# Mutating an antibody Fv against the toxin RelE

The target was the addiction module toxin RelE from the Patescibacteria group.

Target sequence: MNHFDSLPEFEREFKRLSKRYHSLRQDFNDLEDVLRVLPTGSGKNFTIIYHSEKVKLVKVRLACKSLRGRSIRVIYAYHNDAAAFVYIEMYFKGDKTNENRERIKNYLKG

Starting Fv, numbered sequentially along each chain: VH: QVQLVQSGAEVKKPGASVKVSCKAFGYTFTNYEIHWVRQAPGQGLEWVGWIDPSNGETKYAQKFQGRVTMTRDTSISTAYMELSRLRSDDTAVYYCARFPDSDGDDDEDVWGQGTMVTVSS VL: DIQMTQSPSSVSASVGDRVTIACRASQDGLAAVNWYQQRPGKAPQLLIYAANKLYSGVPSRFSGSGSGTDFTLTINSLQPEDFATYYCQQLLFYPPTFGGGTKLEIK

Predicted complex (target, then binder):
């Protein structure tokens, strides 16, 4: 059984965005259902952006019913040995163009 | 149709400043990072920095920290790079570019035509 | 900073040859590397993104592969218009970095 965890920064972002986009909790649950079967997903909406023996980082174009599109981004880590997921960042493309590269760097060092 | 158009060539003396513009056409300017890359004559590509047009956030290569300022004007879809205290080894072609995203949503690769900056005494 | 080391720095080959250019990252874990072609006097143009995906309009004789630290660009059946300098690039880690370039000369 896979374990799902989140950075505090992700939790704050998720709470904030959920107030703006009412479908987001269900949209995120749908993502988790996919991840239980395919830890790094498949197709054009999942991009592996970092890959070591121990961990993969994946960038997700999340379907959001409230936005009628895929303008929400999720960055998560999948830790192979522990079969564990850690959500790193969630953002709306309208608020910023790309992920926080410093957070990723700090996560991988920590 | 997607295009970045840069300002014209500049000749400067050491100690001066230069400001290069980069105007975007054919896409939503605020959706994509603008990177600045330079290339000295006969040399490779060197990253200078980037700006997020949606919020104005910038990052600069350490070598240029304190000498470079990147700005944008969203009303005219234009990014700017200003480099100060010029020296002869700043002679290069300066490009603005939109790099392919890891999103899978947009794989457009767009480079400006380049702006030659010559620094000579 | 991640160093992206390209090899060879130059290569001379004949039309029809298969050419392979290597790019090695100084840190493990890169999953996506871009490859650019730069013709003299022109801005770089994307060939391959995400290590192995062909950019729109790029001939199928170009291909990319690799992950982690070792990435390659392959040109199958070299054509006269492939005379150019080739650069690899990583974008994941700050600062983004380019390889030193590989100049491809046609015999």
């Amino acid at each position: 059984m896979n374990h799902f965890d989140s950075l505090p920064e992700f939790e704050r972002e998720f709470k904030r965005l959920s107030k703006r986009y009412h479908s987001l909790r269900q949209d995120f649950n749908d993502l988790e259902d996919v991840l239980r079967v395919l830890p790094t997903g498949s197709g054009k909406n999942f991009t592996i952006i970092y890959h070591s023996e121990k961990v993969k980082l994946v960038k997700v174009r999340l379907a959001c019913k409230s936005l009628r599109g895929r303008s929400i981004r999720v960055i998560y880590a999948y830790h192979n040995d522990a079969a564990a997921f850690v959500y790193i960042e969630m953002y709306f493309k309208g608020d910023k163009t790309n992920e926080n590269r410093e957070r990723i760097k700090n996560y991988l060092k920590g | 149709q997607v295009q970045l158009v840069q300002s014209g060539a500049e000749v400067k003396k050491p100690g001066a400043s230069v400001k290069v513009s980069c105007k975007a056409f054919g896409y939503t300017f605020t959706n994509y990072e603008i990177h600045w890359v330079r290339q000295a004559p006969g040399q490779g590509l060197e990253w200078v920095g980037w700006i997020d047009p949606s919020n104005g956030e910038t990052k600069y290569a350490q070598k240029f920290q304190g000498r470079v300022t990147m700005t944008r004007d969203t009303s005219i879809s234009t990014a700017y790079m200003e480099l100060s205290r010029l020296r002869s080894d700043d002679t290069a072609v300066y490009y603005c570019a939109r790099f392919p995203d890891s999103d899978g949503d947009d794989d457009e690769d767009v480079w400006g035509q380049g702006t030659m900056v010559t620094v000579s005494s | 900073d991640i160093q992206m080391t390209q090899s060879p720095s130059s290569v001379s080959a004949s039309v029809g040859d298969r050419v392979t250019i290597a790019c090695r990252a100084s840190q493990d874990g890169l999953a996506a590397v871009n490859w650019y072609q730069q013709r003299p006097g022109k801005a770089p143009q994307l060939l391959i993104y995400a290590a192995n995906k062909l950019y729109s309009g790029v001939p199928s004789r170009f291909s990319g592969s690799g992950s982690g630290t070792d990435f390659t660009l392959t040109i199958n059946s070299l054509q006269p218009e492939d005379f150019a300098t080739y650069y690899c690039q990583q974008l994941l880690f700050y600062p983004p970095t380019f390889g030193g370039g590989t100049k491809l000369e046609i015999k």

All structures and binding outcomes here were predicted by a computer model, and none was measured in an experiment.

## Step 1: Heavy D105Q and light L91E

The first step combined heavy D105Q in CDR-H3 with light L91E in CDR-L3, and the variant ranked about level with the starting design. Heavy D105 had formed a salt bridge with target R61. The neutral glutamine still lay against that arginine but could not pair with its charge. Light 91 hydrogen-bonded to target R101 through its backbone, so this bond survived the switch from leucine to glutamate.

The salt bridge appeared dispensable, although two simultaneous mutations could have hidden opposing effects. The starting design remained the incumbent, the best design so far and the parent of the next variant.

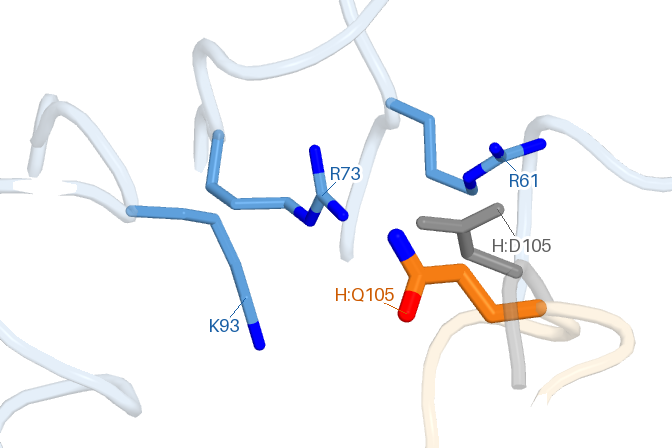
Heavy D105Q beside target R61, R73 and K93, with the old side chain in gray, the new one in orange and target residues in blue. Throughout, dashed lines are the polar contacts of just the one model drawn; only those that persist from model to model count as bonds in the text.

## Step 2: Light L92M

Light L92M, in CDR-L3, left predicted binding essentially unchanged. The leucine had rested against target I49 and Y50. Methionine, longer and unbranched, kept the contact with I49 and reached target I104 in place of Y50. Elsewhere, heavy D103 stopped packing against target R73. One hydrophobic side chain seemed to serve about as well as the other on this nonpolar patch, and the mutation was not kept.

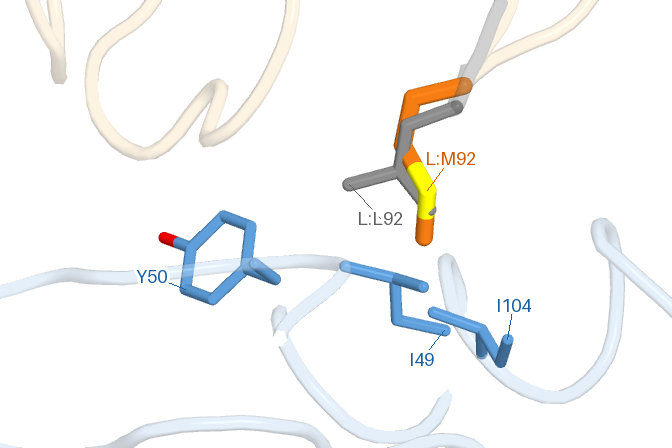
Light L92M with target I49, Y50 and I104.

## Step 3: Heavy N55Y

With heavy N55Y in CDR-H2, the design came out neither ahead nor behind in the prediction. The asparagine had only grazed D95 and K96 in a target loop, and tyrosine did the same despite its size. The packing of heavy D103 against target R73 was again lost. An aromatic ring generally helps when it has a surface to bury itself against, and it apparently found none here. The incumbent stood.

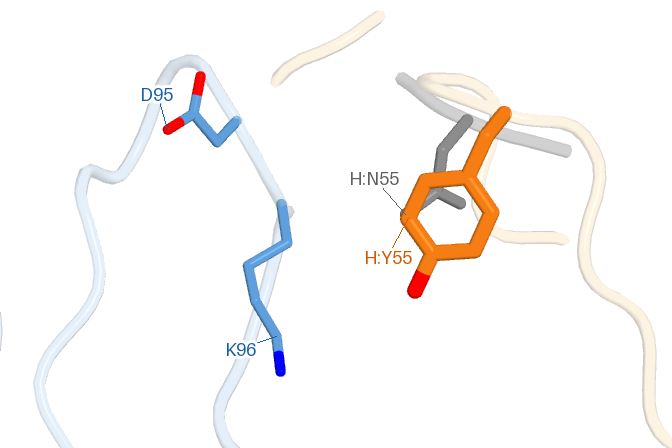
Heavy N55Y near target D95 and K96.

## Step 4: Heavy T30S and heavy S54N

Heavy T30S in CDR-H1 and heavy S54N in CDR-H2 together made no appreciable difference to the ranking. Heavy 30 brushed target T97 with or without threonine's methyl group. At heavy 54, serine had made glancing contact with target D95, K96 and T97, whereas the longer asparagine formed a hydrogen bond to the backbone of target G94.

An exposed hydrogen bond largely replaces bonds to water, which may be why this one brought no evident gain. Neither mutation was carried forward.

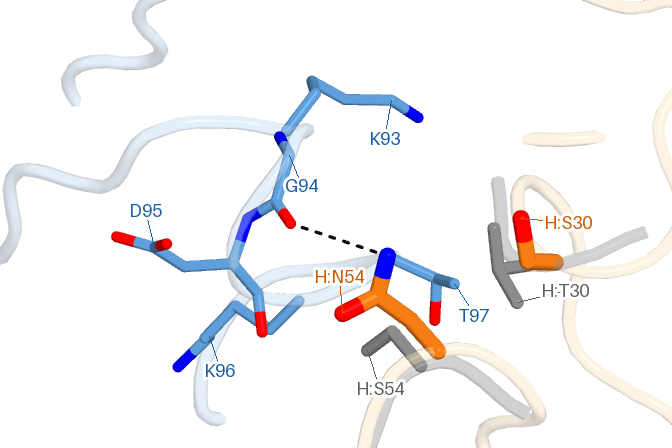
Heavy S54N and T30S alongside target K93, G94, D95, K96 and T97.

## Step 5: Heavy N55Q

Heavy N55Q lengthened the CDR-H2 amide side chain by one methylene, and the result ranked on a par with the incumbent. The faint contacts with target D95 and K96 disappeared, and glutamine settled on no other partner. Together with the tyrosine variant, this suggested that the side chain at heavy 55 mattered little in this background. Asparagine stayed.

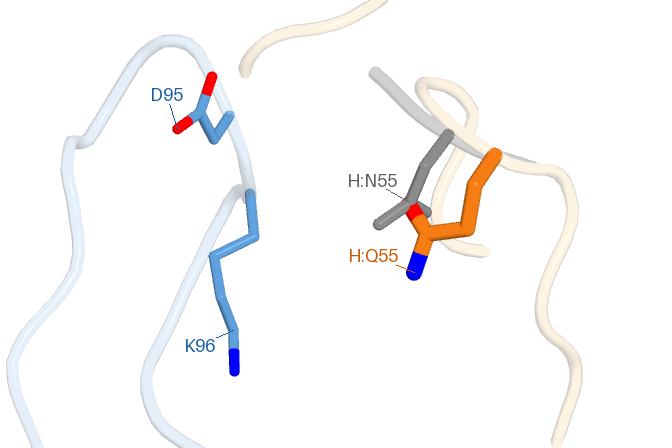
Heavy N55Q with target D95 and K96.

## Step 6: Light P96I

Light P96I, in CDR-L3, was predicted to improve binding. Proline had made no lasting contact with the target, while isoleucine just reached R101 on a target helix. This arginine was already engaged by a salt bridge from heavy E33 and a hydrogen bond from the backbone of light L91.

So slight a contact hardly explained the gain. Replacing proline also frees the backbone from its ring, and the loop may have settled more comfortably as a result. The variant became the incumbent.

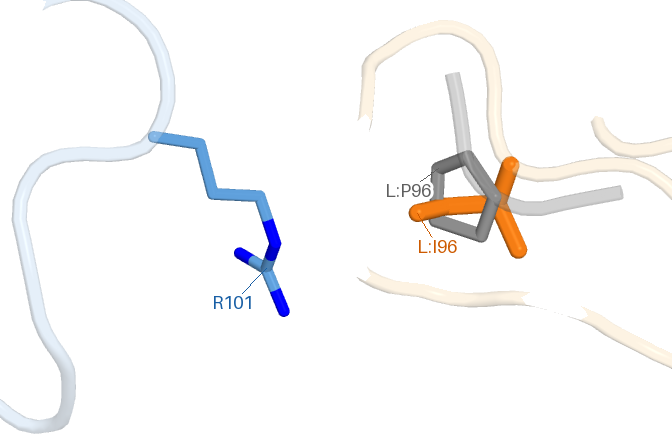
Light P96I next to target R101.

## Step 7: Light Y94L

Added to light I96, the nearby mutation light Y94L came out ahead in the prediction. Tyrosine had hydrogen-bonded to target R101 and lain against both R101 and E102. Leucine retained only the packing against R101, while in CDR-H3 a salt bridge appeared between heavy D101 and target K59.

The design thus advanced although the mutated residue lost contacts. Leucine may have suited the aliphatic stretch of the arginine, or the distant salt bridge may have helped, but the contacts did not settle the cause. Light L94 joined I96 in the new incumbent.

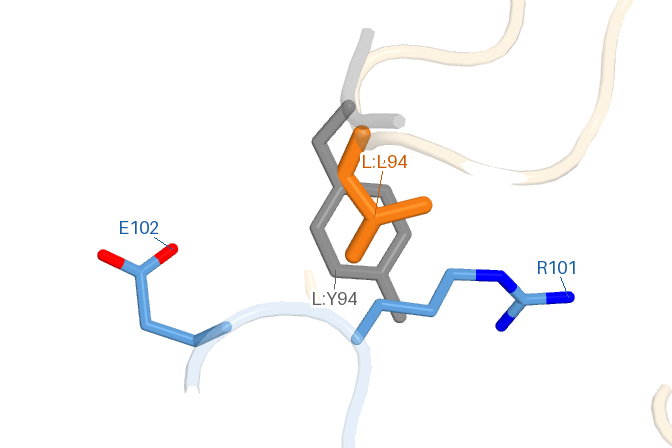
Light Y94L with target R101 and E102.

## Step 8: Heavy S102G

Predicted binding held steady with heavy S102G in CDR-H3. In the incumbent, this residue hydrogen-bonded through its backbone to T47 on a target strand, and glycine preserved the bond without any side chain. The neighboring heavy D101 exchanged its salt bridge to target K59 for a hydrogen bond to target N98. The serine hydroxyl therefore seemed unnecessary, but removing it offered no advantage by itself, and the incumbent was retained.

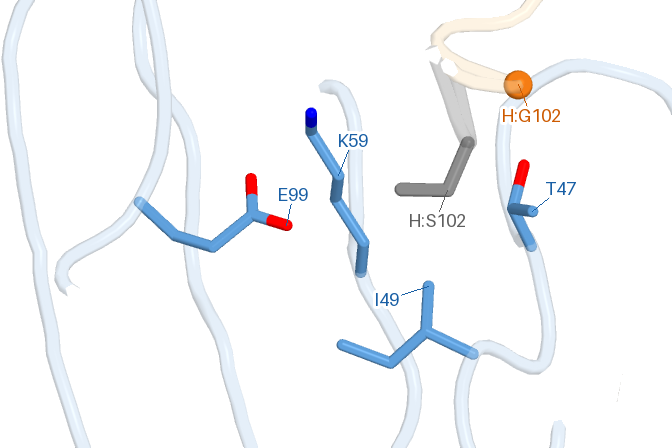
Heavy S102G among target T47, I49, K59 and E99.

## Step 9: Light L91I

Light L91I moved the branch point of a CDR-L3 side chain, and the variant ranked about the same as the incumbent. The backbone hydrogen bond to target R101 persisted, as it had with glutamate in step 1, so it appeared tolerant of quite different side chains. Elsewhere, heavy N55 lost a hydrogen bond that it had by then formed with the backbone of target D95, and heavy D101 lost its salt bridge to target K59, with no evident net cost. Leucine was kept.

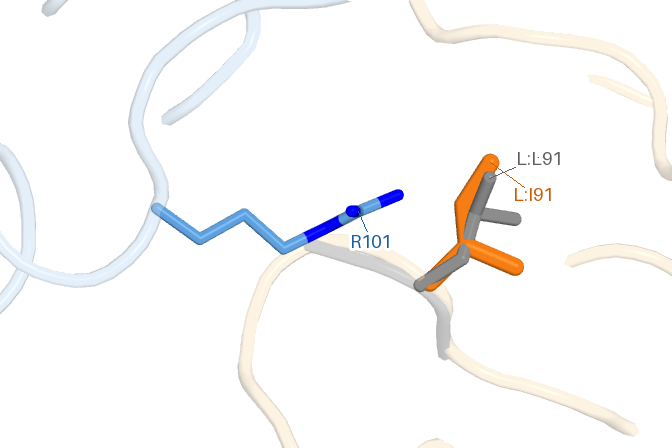
Light L91I beside target R101.

## Step 10: Heavy S102G and light F93L

Pairing heavy S102G with light F93L in CDR-L3 was predicted neither to boost nor to diminish binding. The heavy chain behaved as in step 8: the backbone bond to target T47 held, and heavy D101 switched from target K59 to N98. Light F93 had spread across target Y50, K105 and L108, whereas the smaller leucine touched only K105.

Since the glycine had been neutral alone, the full reach of the aromatic ring seemed not to be essential. The incumbent did not change.

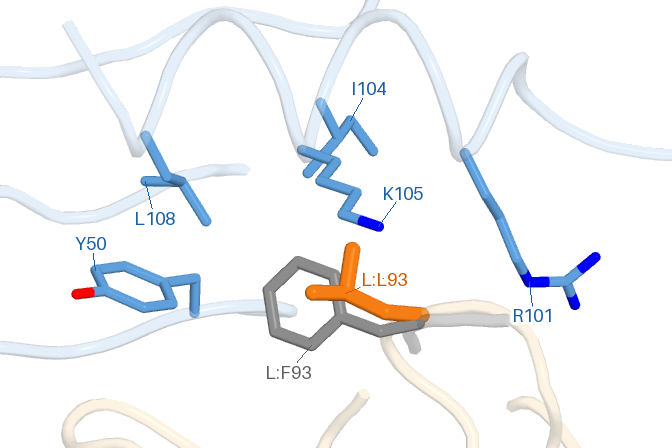
Light F93L with target Y50, R101, I104, K105 and L108.

## Step 11: Heavy G104W and light L92D

Heavy G104W in CDR-H3, combined with light L92D in CDR-L3, was predicted to impair binding severely. In the incumbent, heavy G104 had skimmed target K44, T47 and R61, and light L92 had covered target I49 and Y50. The variant could not be placed reliably on the target, so its contacts were unknown.

Either mutation was a plausible cause. Tryptophan introduced great bulk where there had been no side chain, and aspartate put a charge where leucine and methionine had both lain on a hydrophobic surface. Neither was tried alone, and both were discarded.

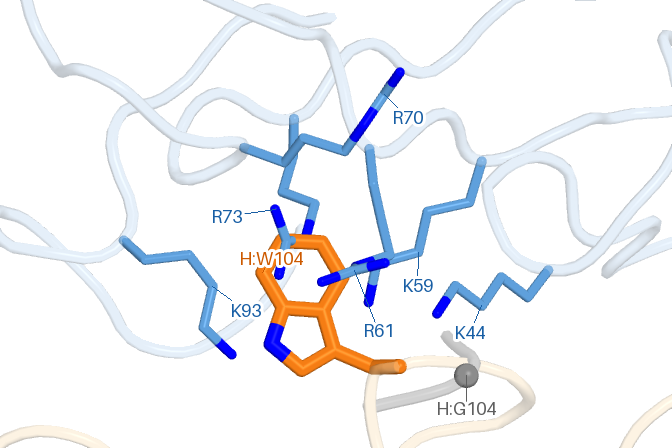
Heavy G104W, laid onto the earlier design's pose, with target K44, K59, R61, R70, R73 and K93.

## Step 12: Heavy S102G and light A32R

The combination of heavy S102G with light A32R in CDR-L1 ranked higher than the incumbent. Light A32 had made no consistent contact with the target. Arginine was long enough to lie along target I49 and form a salt bridge with target E99, although this brought it near the positive charges of target K59 and R101. Heavy G102 kept the backbone bond to target T47. Meanwhile, heavy D101 lost its salt bridge to target K59, and light A31 lost contact with target Y50.

Heavy S102G alone had been neutral in the same parent, which pointed to the arginine as the source of the gain, possibly helped by the glycine. Its packing and charge pairing presumably outweighed the nearby repulsion. Both mutations passed into the new incumbent.

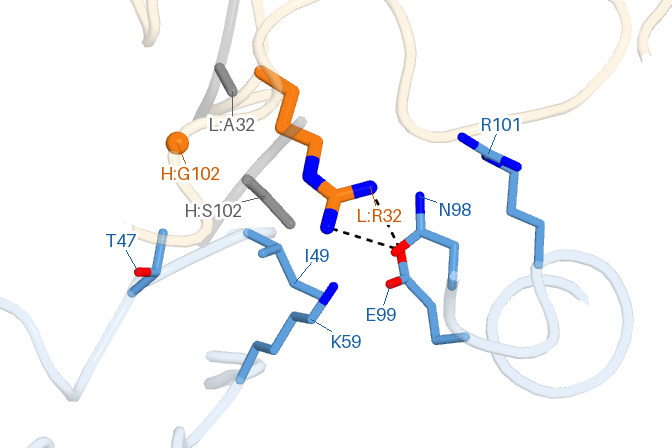
Heavy S102G and light A32R with target T47, I49, K59, N98, E99 and R101.

## Step 13: Light G29S

Light G29S, in CDR-L1, came out far behind in the prediction. Glycine had formed a backbone-to-backbone hydrogen bond with H51 on a target strand. Serine instead bonded to the H51 backbone through its side chain and pressed against target S52, and the Fv shifted on the target.

Glycine permits close approaches and backbone angles that are difficult for other residues. Even a small side chain probably disrupted the main-chain pairing, and the replacement bond did not appear to compensate. Light G29 was retained.

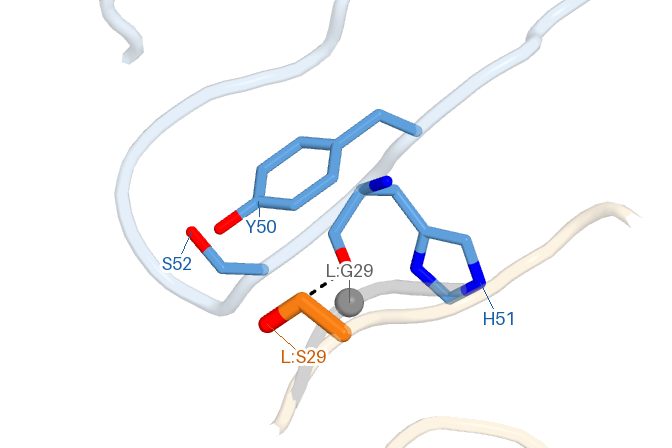
Light G29S beside target Y50, H51 and S52.

## Step 14: Light L94Y

Light L94Y restored the original CDR-L3 tyrosine and ranked level with the incumbent. Where leucine had simply leaned on target R101, tyrosine again hydrogen-bonded to it and contacted both R101 and E102. A salt bridge also formed between heavy K59 and target E102.

Reversing step 7 thus did not reverse its predicted benefit. The background now included light R32 and heavy G102, and the added salt bridge may have compensated, so any preference for leucine seemed to depend on context. The incumbent kept light L94.

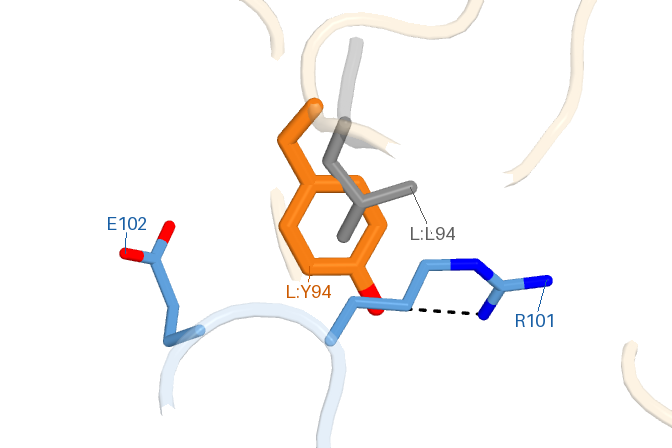
Light L94Y with target R101 and E102.

## Step 15: Light G29T and light L92Y

Light G29T in CDR-L1 and light L92Y in CDR-L3 were together predicted to diminish binding greatly. Threonine lay against target Y50, H51 and S52, but the main-chain bond to H51 was gone and the Fv moved. Tyrosine at light 92 contacted target I49, E99, R101 and I104, hydrogen-bonding to E99 and, through its backbone, to R101. Light F93 parted from target L108 and light L94 from target R101, while light R32 no longer sat near target K59.

The tyrosine's new contacts did not rescue the design. Given step 13, loss of the glycine was the likelier cause, though light L92Y was never tested alone. Neither mutation was kept.

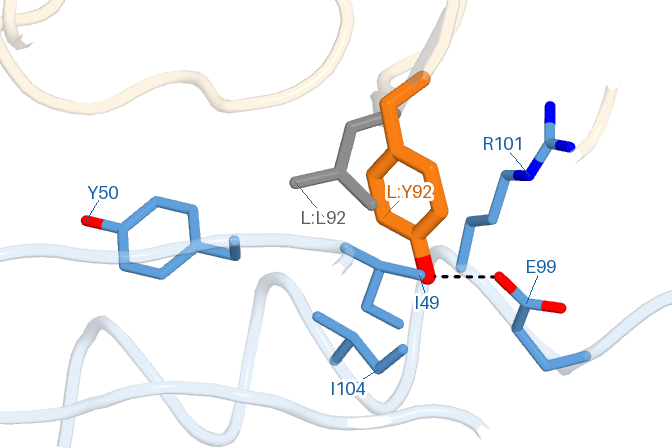
Light L92Y among target I49, Y50, E99, R101 and I104.

## The final design

The best design overall came from step 12 and ranked far higher than the start. It carried heavy S102G and light A32R, Y94L and P96I, and its interface was predicted with confidence.

Final sequence: VH: QVQLVQSGAEVKKPGASVKVSCKAFGYTFTNYEIHWVRQAPGQGLEWVGWIDPSNGETKYAQKFQGRVTMTRDTSISTAYMELSRLRSDDTAVYYCARFPDGDGDDDEDVWGQGTMVTVSS VL: DIQMTQSPSSVSASVGDRVTIACRASQDGLARVNWYQQRPGKAPQLLIYAANKLYSGVPSRFSGSGSGTDFTLTINSLQPEDFATYYCQQLLFLPITFGGGTKLEIK

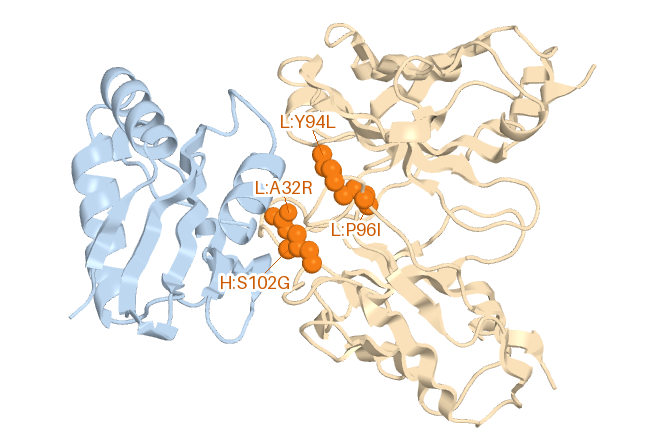
The whole final complex, with the target in pale blue, the Fv in pale orange and side chains that differ from the start as orange spheres.

## What the predictions favored against RelE

The clearest preference was for glycine at light 29, whose backbone paired with that of target H51. Nearby, the predictions favored arginine at light 32, tested alongside heavy G102, to span target I49 and reach E99. Light A31 and a hydrophobic residue at light 92, either leucine or methionine, covered the patch around target I49. Along the target helix, light 93 accepted phenylalanine or leucine, light 94 did at least as well with leucine as with tyrosine, and light 96 did better with isoleucine than with proline.

The final heavy chain met the target's basic residues with acidic ones: heavy E33 paired with target R101, heavy D103 with target K59 and R73, and heavy D105 with target R61 and R73. Of these, only D105 was mutated, and glutamine was tolerated in a double mutant. Heavy D52, S54 and N55 supplied polar contacts to the target loop at D95 and T97, though substitutions at heavy 54 and 55 changed little. Heavy 102 bonded through its backbone and accepted serine or glycine.

The predictions argued most directly against adding a side chain at light 29. They also disfavored bulk at heavy 104 combined with a negative charge at light 92, without showing which was to blame. Extra contacts were a poor guide on their own, and the variants that gained them while shifting the Fv on the target ranked far lower.